The target is the mobilization protein of Crinalium epipsammum PCC 9333.

Target sequence: MAKEARNKIVRIRLTKSENDLAELMALNERITINELFREYTLKKAELVDTNTKLQFIEKTAKTLLKLNKYIKDTSQPEEINSLLTQVKAELIEARALIANRSNSLDV

Starting minibinder sequence: PTRNERKFNRLMKRVLDARDDFKENGEGNSERSDQLAIDYIDARLDATDFLLERLANGDADDEEEDQ

In silico complex, binder last:
Amino acid sequence: MAKEARNKIVRIRLTKSENDLAELMALNERITINELFREYTLKKAELVDTNTKLQFIEKTAKTLLKLNKYIKDTSQPEEINSLLTQVKAELIEARALIANRSNSLDV
Amino acid sequence: PTRNERKFNRLMKRVLDARDDFKENGEGNSERSDQLAIDYIDARLDATDFLLERLANGDADDEEEDQ
Repeated sequence: MAKEARNKIVRIRLTKSENDLAELMALNERITINELFREYTLKKAELVDTNTKLQFIEKTAKTLLKLNKYIKDTSQPEEINSLLTQVKAELIEARALIANRSNSLDV
Repeated sequence: PTRNERKFNRLMKRVLDARDDFKENGEGNSERSDQLAIDYIDARLDATDFLLERLANGDADDEEEDQ
């Protein structure tokens, strides 16, 4: 069954620093910047579903290797800190949702 | 490799092993699947925490480890 067409466009202006960070995040997830913004804004509502949470955590560990390299080379450590902190918060949230589901399925 | 690089490589080995375990044994919505996902998340949290600490502490000279 077809979902609604994606026929609306939103324009977002970014500073150079915001663009550099968004490019790093998109590279880490192997998606375009457009998909990055769509995923982060819309996928928060979908993280309640356990299968969606498991798909989220299946992202490749190579992202962490790239972040480690970028930490050495970056002129903008505050942006990398914010990215890592957000990733950490999302991991903690996903962990809590999975753990709560396990308690509900104690049969 | 430097000391920090060796520690990060050990953390990443845990992440990759946990990911492989999840991919091989984590199908479905069973208690086993949930535990493997939690193990993977915990490994990623440890690696993420190390990167945050390294970013914050960038004052320690990282030594090349001799072999």

All structures and binding changes described here are computed predictions, not measurements.

The first mutant changes R to A at position 44, in the binder's second helix, where the arginine rests against target L91. Predicted affinity is much higher than for the starting sequence, and the mutant becomes the working design. A44 still touches L91, while binder Y40 gains contact with target T60 and a hydrogen bond to the backbone of target A61. Removing a long, charged side chain from this hydrophobic patch probably lets the helices settle together.

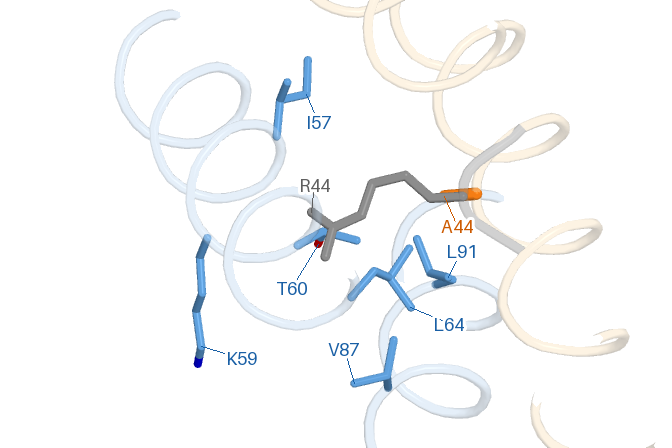
R to A at position 44 near target T60, L64 and L91, with the old side chain gray, the new one orange and target residues blue. Each close-up shows one of several predicted models, with close polar atoms joined by dashes; some don't hold up in repeat predictions, and the text doesn't count them.

The next mutation, D to E at position 49, lengthens a side chain that forms a salt bridge with target K88. The predicted outcome for target engagement is essentially no change, and the mutation is not kept. E49 retains the bridge and also lies along the lysine, which seems flexible enough to meet either acid.

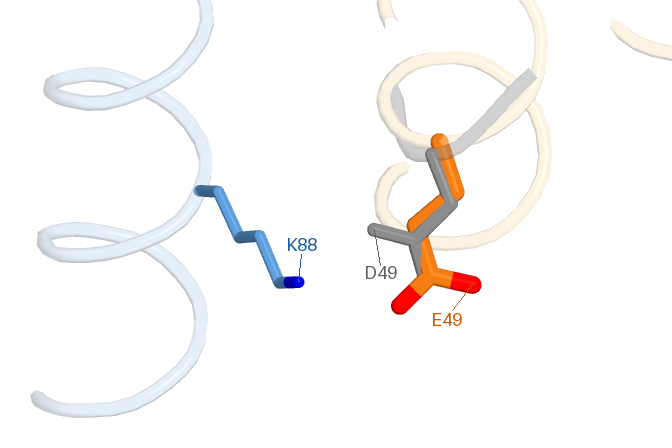
D to E at position 49, with target K88.

D to E at position 49 is then paired with L to I at position 51, where the leucine contacts target I71 and L84. This mutant is predicted to bind more weakly than the working design and is dropped. I51 keeps the same partners, but binder R54 loses contact with target I71. Since E49 alone is neutral, isoleucine is the likely cause, perhaps because branching near the backbone suits this helical site poorly.

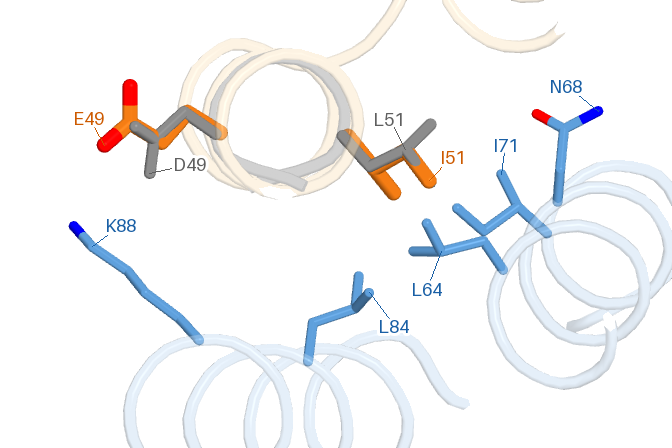
L to I at position 51 and D to E at position 49, with target I71, L84 and K88.

In the first helix, E to D at position 5 shortens the salt-bridge partner of target K72. Predicted affinity is similar to that of the working design, which is retained. D5 still reaches K72, so length appears unimportant here.

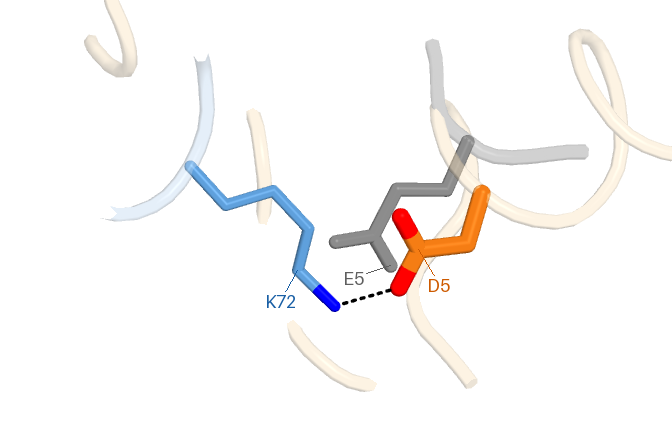
E to D at position 5, with target K72.

Another mutant combines R to Y at position 19 with L to Y at position 45. R19 touches target I57 and pairs with E58, while L45 contacts target K88 and L91. The computed outcome is a loss of engagement, and neither mutation is kept. Y19 replaces the salt bridge with a hydrogen bond, binder K23 loses its own bridge to target E58, and Y45 trades target L91 for I92. Weaker charge pairing or poorer packing could be responsible.

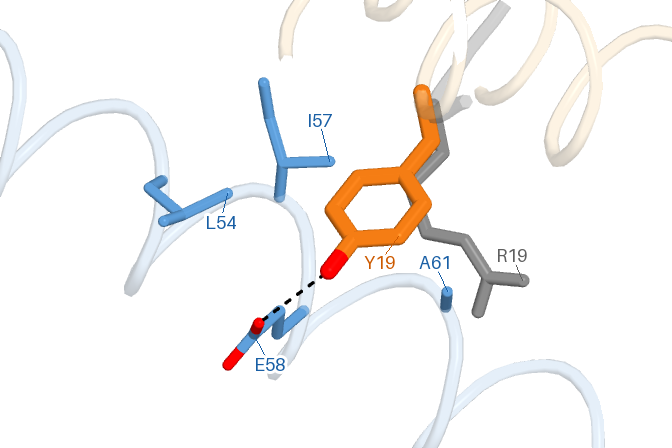
R to Y at position 19, with target I57 and E58.

E to Q at position 5 neutralizes the partner of target K72, and T to D at position 48 adds charge against target L84 and K88. The mutant is expected to bind about as well as the working design and is set aside. Q5 only grazes K72, while D48 keeps its neighbors and adds target L64. The bridge looks dispensable, and nearby K88 may help accommodate the acid.

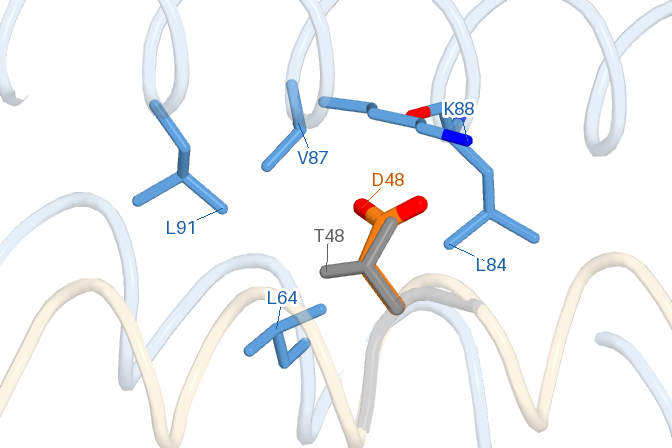
T to D at position 48, with target L64, L84 and K88.

E to V at position 5 removes the same acid, this time alongside Y to I at position 40. Y40 contacts target I57 and T60 and hydrogen-bonds to the backbone of I57 and A61. Modelled affinity is about level with the working design, which stands. V5 has no stable partner and I40 retains only I57. The hydrogen bonds may matter little, or new contacts from binder F8 to target L64 and L65 may compensate.

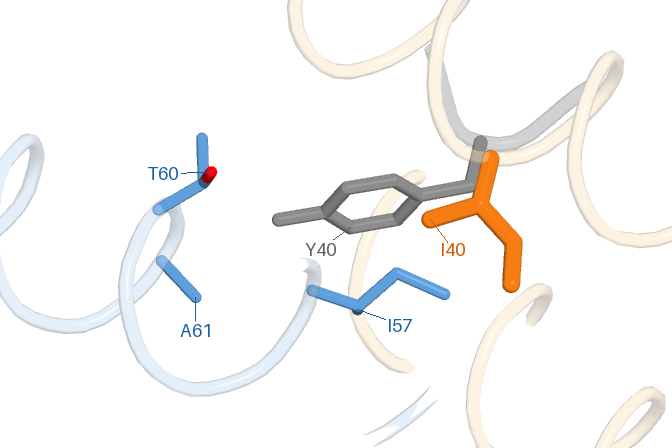
Y to I at position 40, with target I57, T60 and A61.

F to W at position 22 enlarges a ring lying against target K53, L54 and I57, while D to K at position 49 reverses the charge facing target K88. Predicted engagement is effectively unchanged, and neither is adopted. W22 additionally reaches target T50, and K49 touches K88 without a salt bridge. Unless the effects cancel, both sites are permissive.

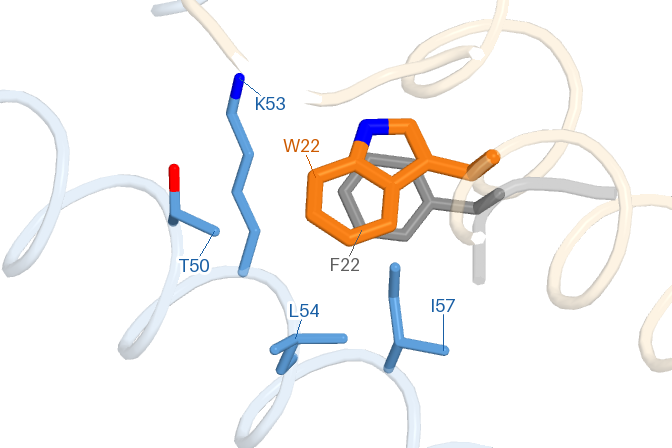
F to W at position 22, with target T50, K53, L54 and I57.

A to I at position 44 enlarges the small side chain facing target L91. This mutant is predicted to be a far weaker binder than the working design and is discarded. I44 touches target T60 as well as L91, but binder R19 loses target I57, binder K23 loses its bridge to target E58, and the backbone of binder G28 loses a hydrogen bond to target T50. Because arginine and isoleucine both fare much worse than alanine, size is the probable constraint, with bulk wedging the partners apart.

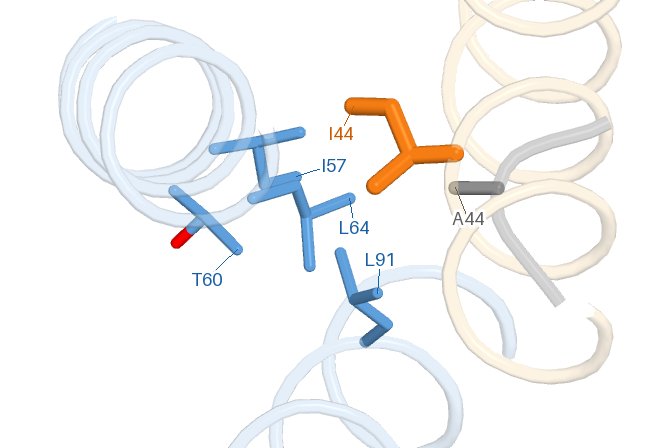
A to I at position 44, with target T60, L64 and L91.

L to R at position 51 places a charged residue against target I71 and L84. Computed affinity is comparable to that of the working design, so leucine stays. R51 keeps both contacts and hydrogen-bonds to target N68, although binder E5 loses its bridge to target K72. Arginine's unbranched stem plausibly stands in for leucine while its tip finds a polar partner.

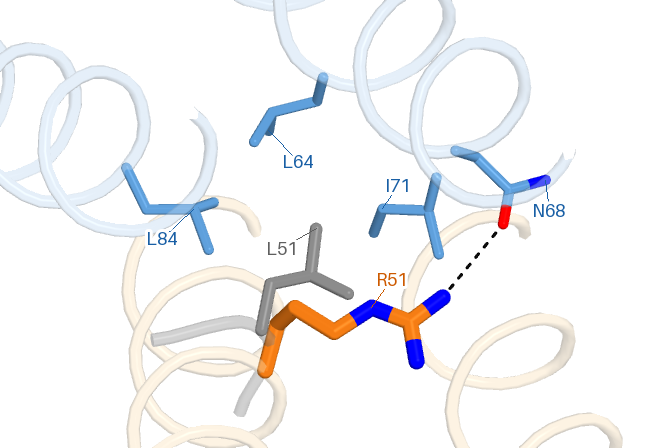
L to R at position 51, with target N68, I71 and L84.

The next mutant carries D to A at position 34 and L to F at position 55. D34 bridges target K53 and R101, touches I98 and hydrogen-bonds to S102, while L55 sits among target I71, P77, I80 and N81. The predicted outcome is poorer engagement, and the pair is dropped. A34 makes only marginal contact, and F55 keeps just P77 and I80. Either the lost salt bridges or an ill-fitting ring could account for this.

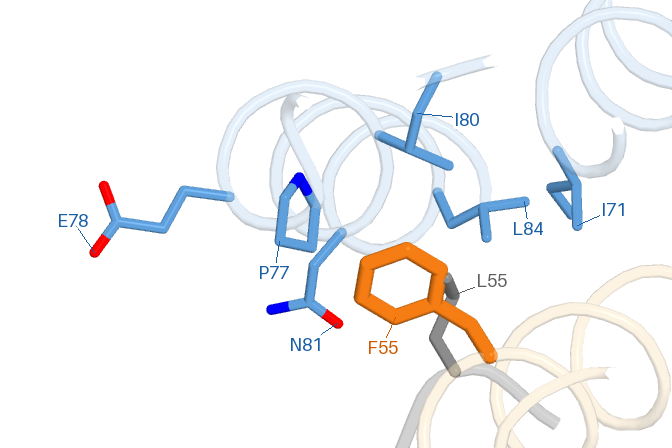
L to F at position 55, with target I71, P77, I80 and N81.

A to G at position 37 removes a methyl group touching target K53, and L to V at position 51 shortens the side chain facing target I71 and L84. The mutant is expected to bind less well than the working design and is not kept. G37 has no persistent contact, while V51 keeps both partners. Glycine may loosen the helix, and valine branches near the backbone as isoleucine does, but their effects are not separated.

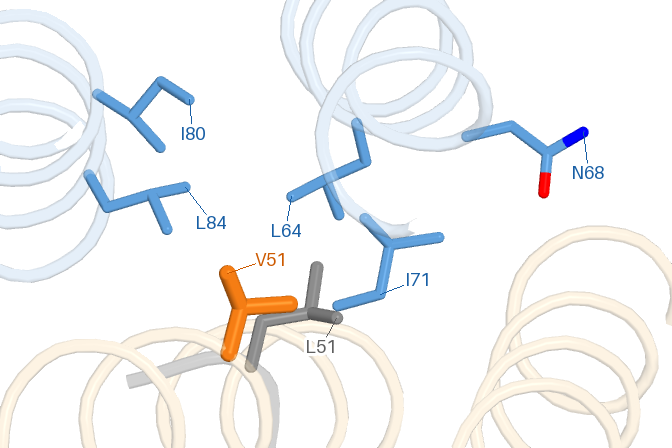
L to V at position 51, with target N68, I71 and L84.

I to F at position 38, which touches target I98, is combined with T to I at position 48, beside target L84 and K88. Predicted affinity is lower than for the working design, which is retained. F38 adds target R95 and A99 and I48 adds target L64 and V87, yet binder A44 loses target L91. The added bulk may hold the center of the helix off the target.

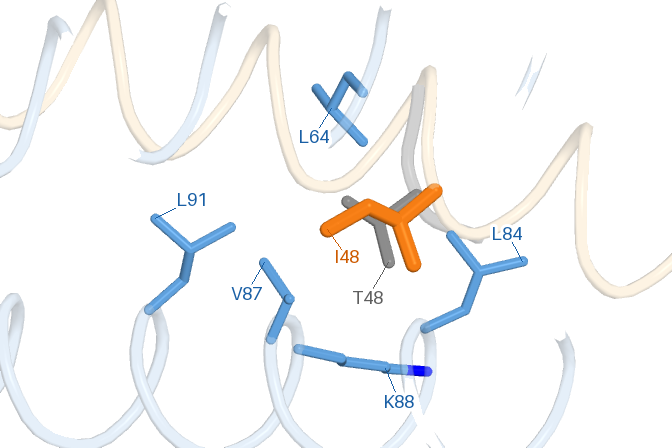
T to I at position 48, with target L64, L84, V87 and K88.

D to F at position 42 replaces the salt-bridge partner of target R95, and L to P at position 55 replaces the leucine among target I71, P77, I80 and N81. The modelled outcome is a loss of engagement, and both are discarded. F42 touches R95 without charge pairing, and P55 makes no lasting contact. Proline probably also distorts the helix end, though either mutation could contribute.

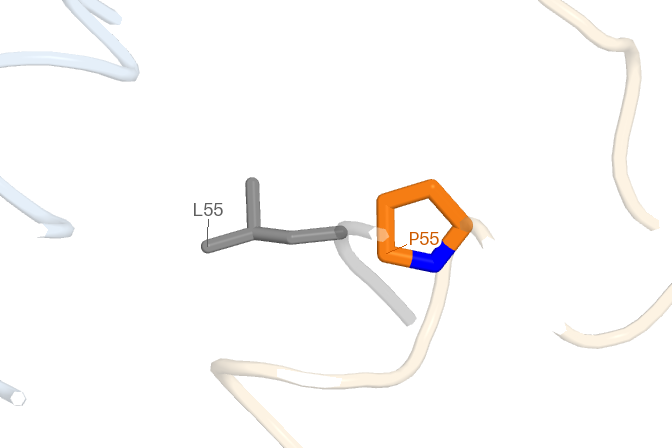
L to P at position 55, with the old binder overlaid on the new pose and no target residue close enough to be drawn.

R to Y at position 19, facing target I57 and E58, is next paired with A to G at position 47, which only brushes target L64. This mutant is predicted to be a weaker binder than the working design and is set aside. G47 loses its faint contact, Y19 again hydrogen-bonds to E58, and binder K23 again loses its bridge. The repetition suggests that E58 prefers positive partners, although Y19 is never tested alone.

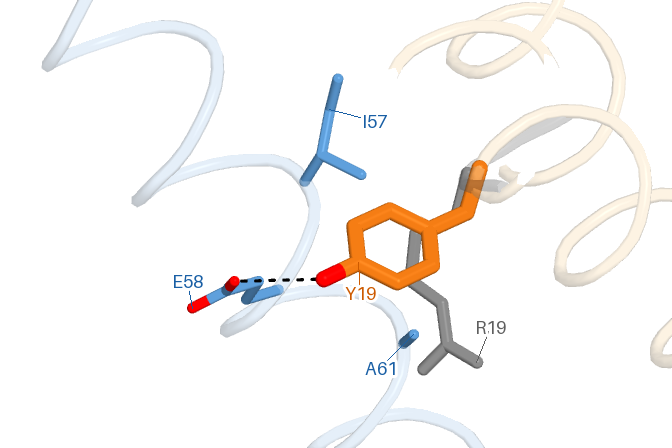
R to Y at position 19, with target I57, E58 and A61.

F to W at position 8, where the ring touches target N68, accompanies N to D at position 29, a loop residue that hydrogen-bonds to target R101. Predicted affinity is higher, and this mutant becomes the working design. W8 spans target L64 and N68, while D29 has no stable contact and the loop's backbone hydrogen bond to target T50 shifts from binder G28 to G26. The larger ring may cover more surface, and the acid may suit the positive charge of target K53 and R101, but neither mutation can be credited alone.

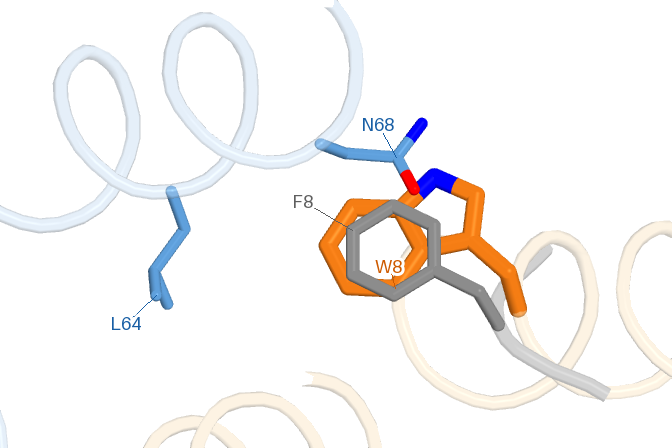
F to W at position 8, with target L64 and N68.

L to F at position 45 alters a contact with target K88, L91 and I92, while R to Q at position 54 removes a positive charge near target K72. The predicted outcome is reduced engagement, and the working design stands. Q54 relieves the like-charge pairing but has no steady partner, and F45 loses L91. Tyrosine at this position loses L91 too, suggesting that rings fit poorly, though both come with a second mutation.

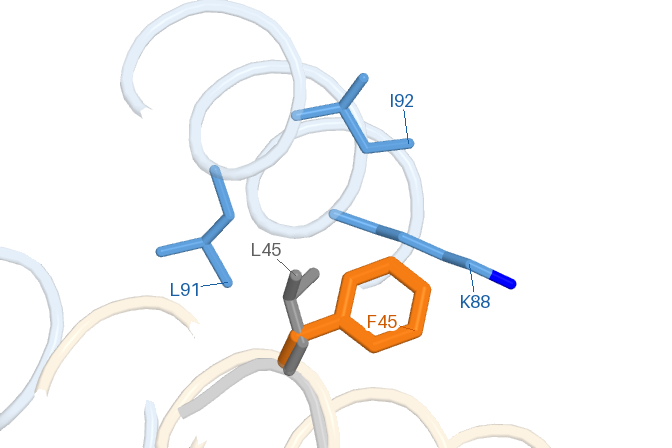
L to F at position 45, with target K88, L91 and I92.

A to R at position 37 extends a residue that only skims target K53, I57 and I98. The mutant is predicted to bind much like the working design and is not adopted. R37 lies against K53 and I98, and binder D29 gains salt bridges to target K53 and R101. Repulsion between R37 and K53, together with lost contacts to target T50, may offset these gains.

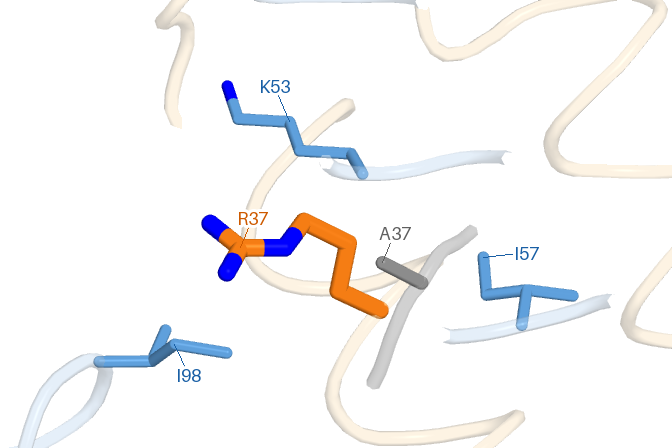
A to R at position 37, with target K53, I57 and I98.

The best design carries F to W at position 8, N to D at position 29 and R to A at position 44, and is predicted to bind far better than the starting sequence.

Final sequence: PTRNERKWNRLMKRVLDARDDFKENGEGDSERSDQLAIDYIDAALDATDFLLERLANGDADDEEEDQ

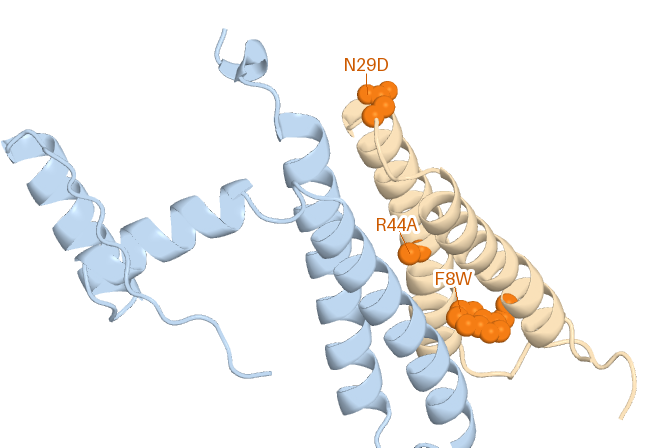
The final complex, with the target pale blue, the binder pale orange and side chains that differ from the start as orange spheres.

The predictions favor two binder helices lying closely along the target's hydrophobic helical face. The clearest preference is for a small residue, alanine, at binder position 44, opposite target L91. Around it, binder M12, I38 and I41 supply nonpolar packing, and leucines suit positions 45, 51 and 55, although 51 also accepts arginine. Aromatic rings fit at positions 8 and 22, with W8 favored in combination with D29.

Charge pairing appears worth keeping between binder R19 and K23 and target E58, between binder D34 and target K53 and R101, and between binder D42 and target R95, though this evidence comes from double mutants. The salt bridges at binder positions 5 and 49 seem optional. The predictions most strongly disfavor bulk at position 44. More tentatively, they argue against isoleucine or valine at 51, rings at 19, 45 and 55, enlarging 38 and 48 together, and glycine or proline in the second helix.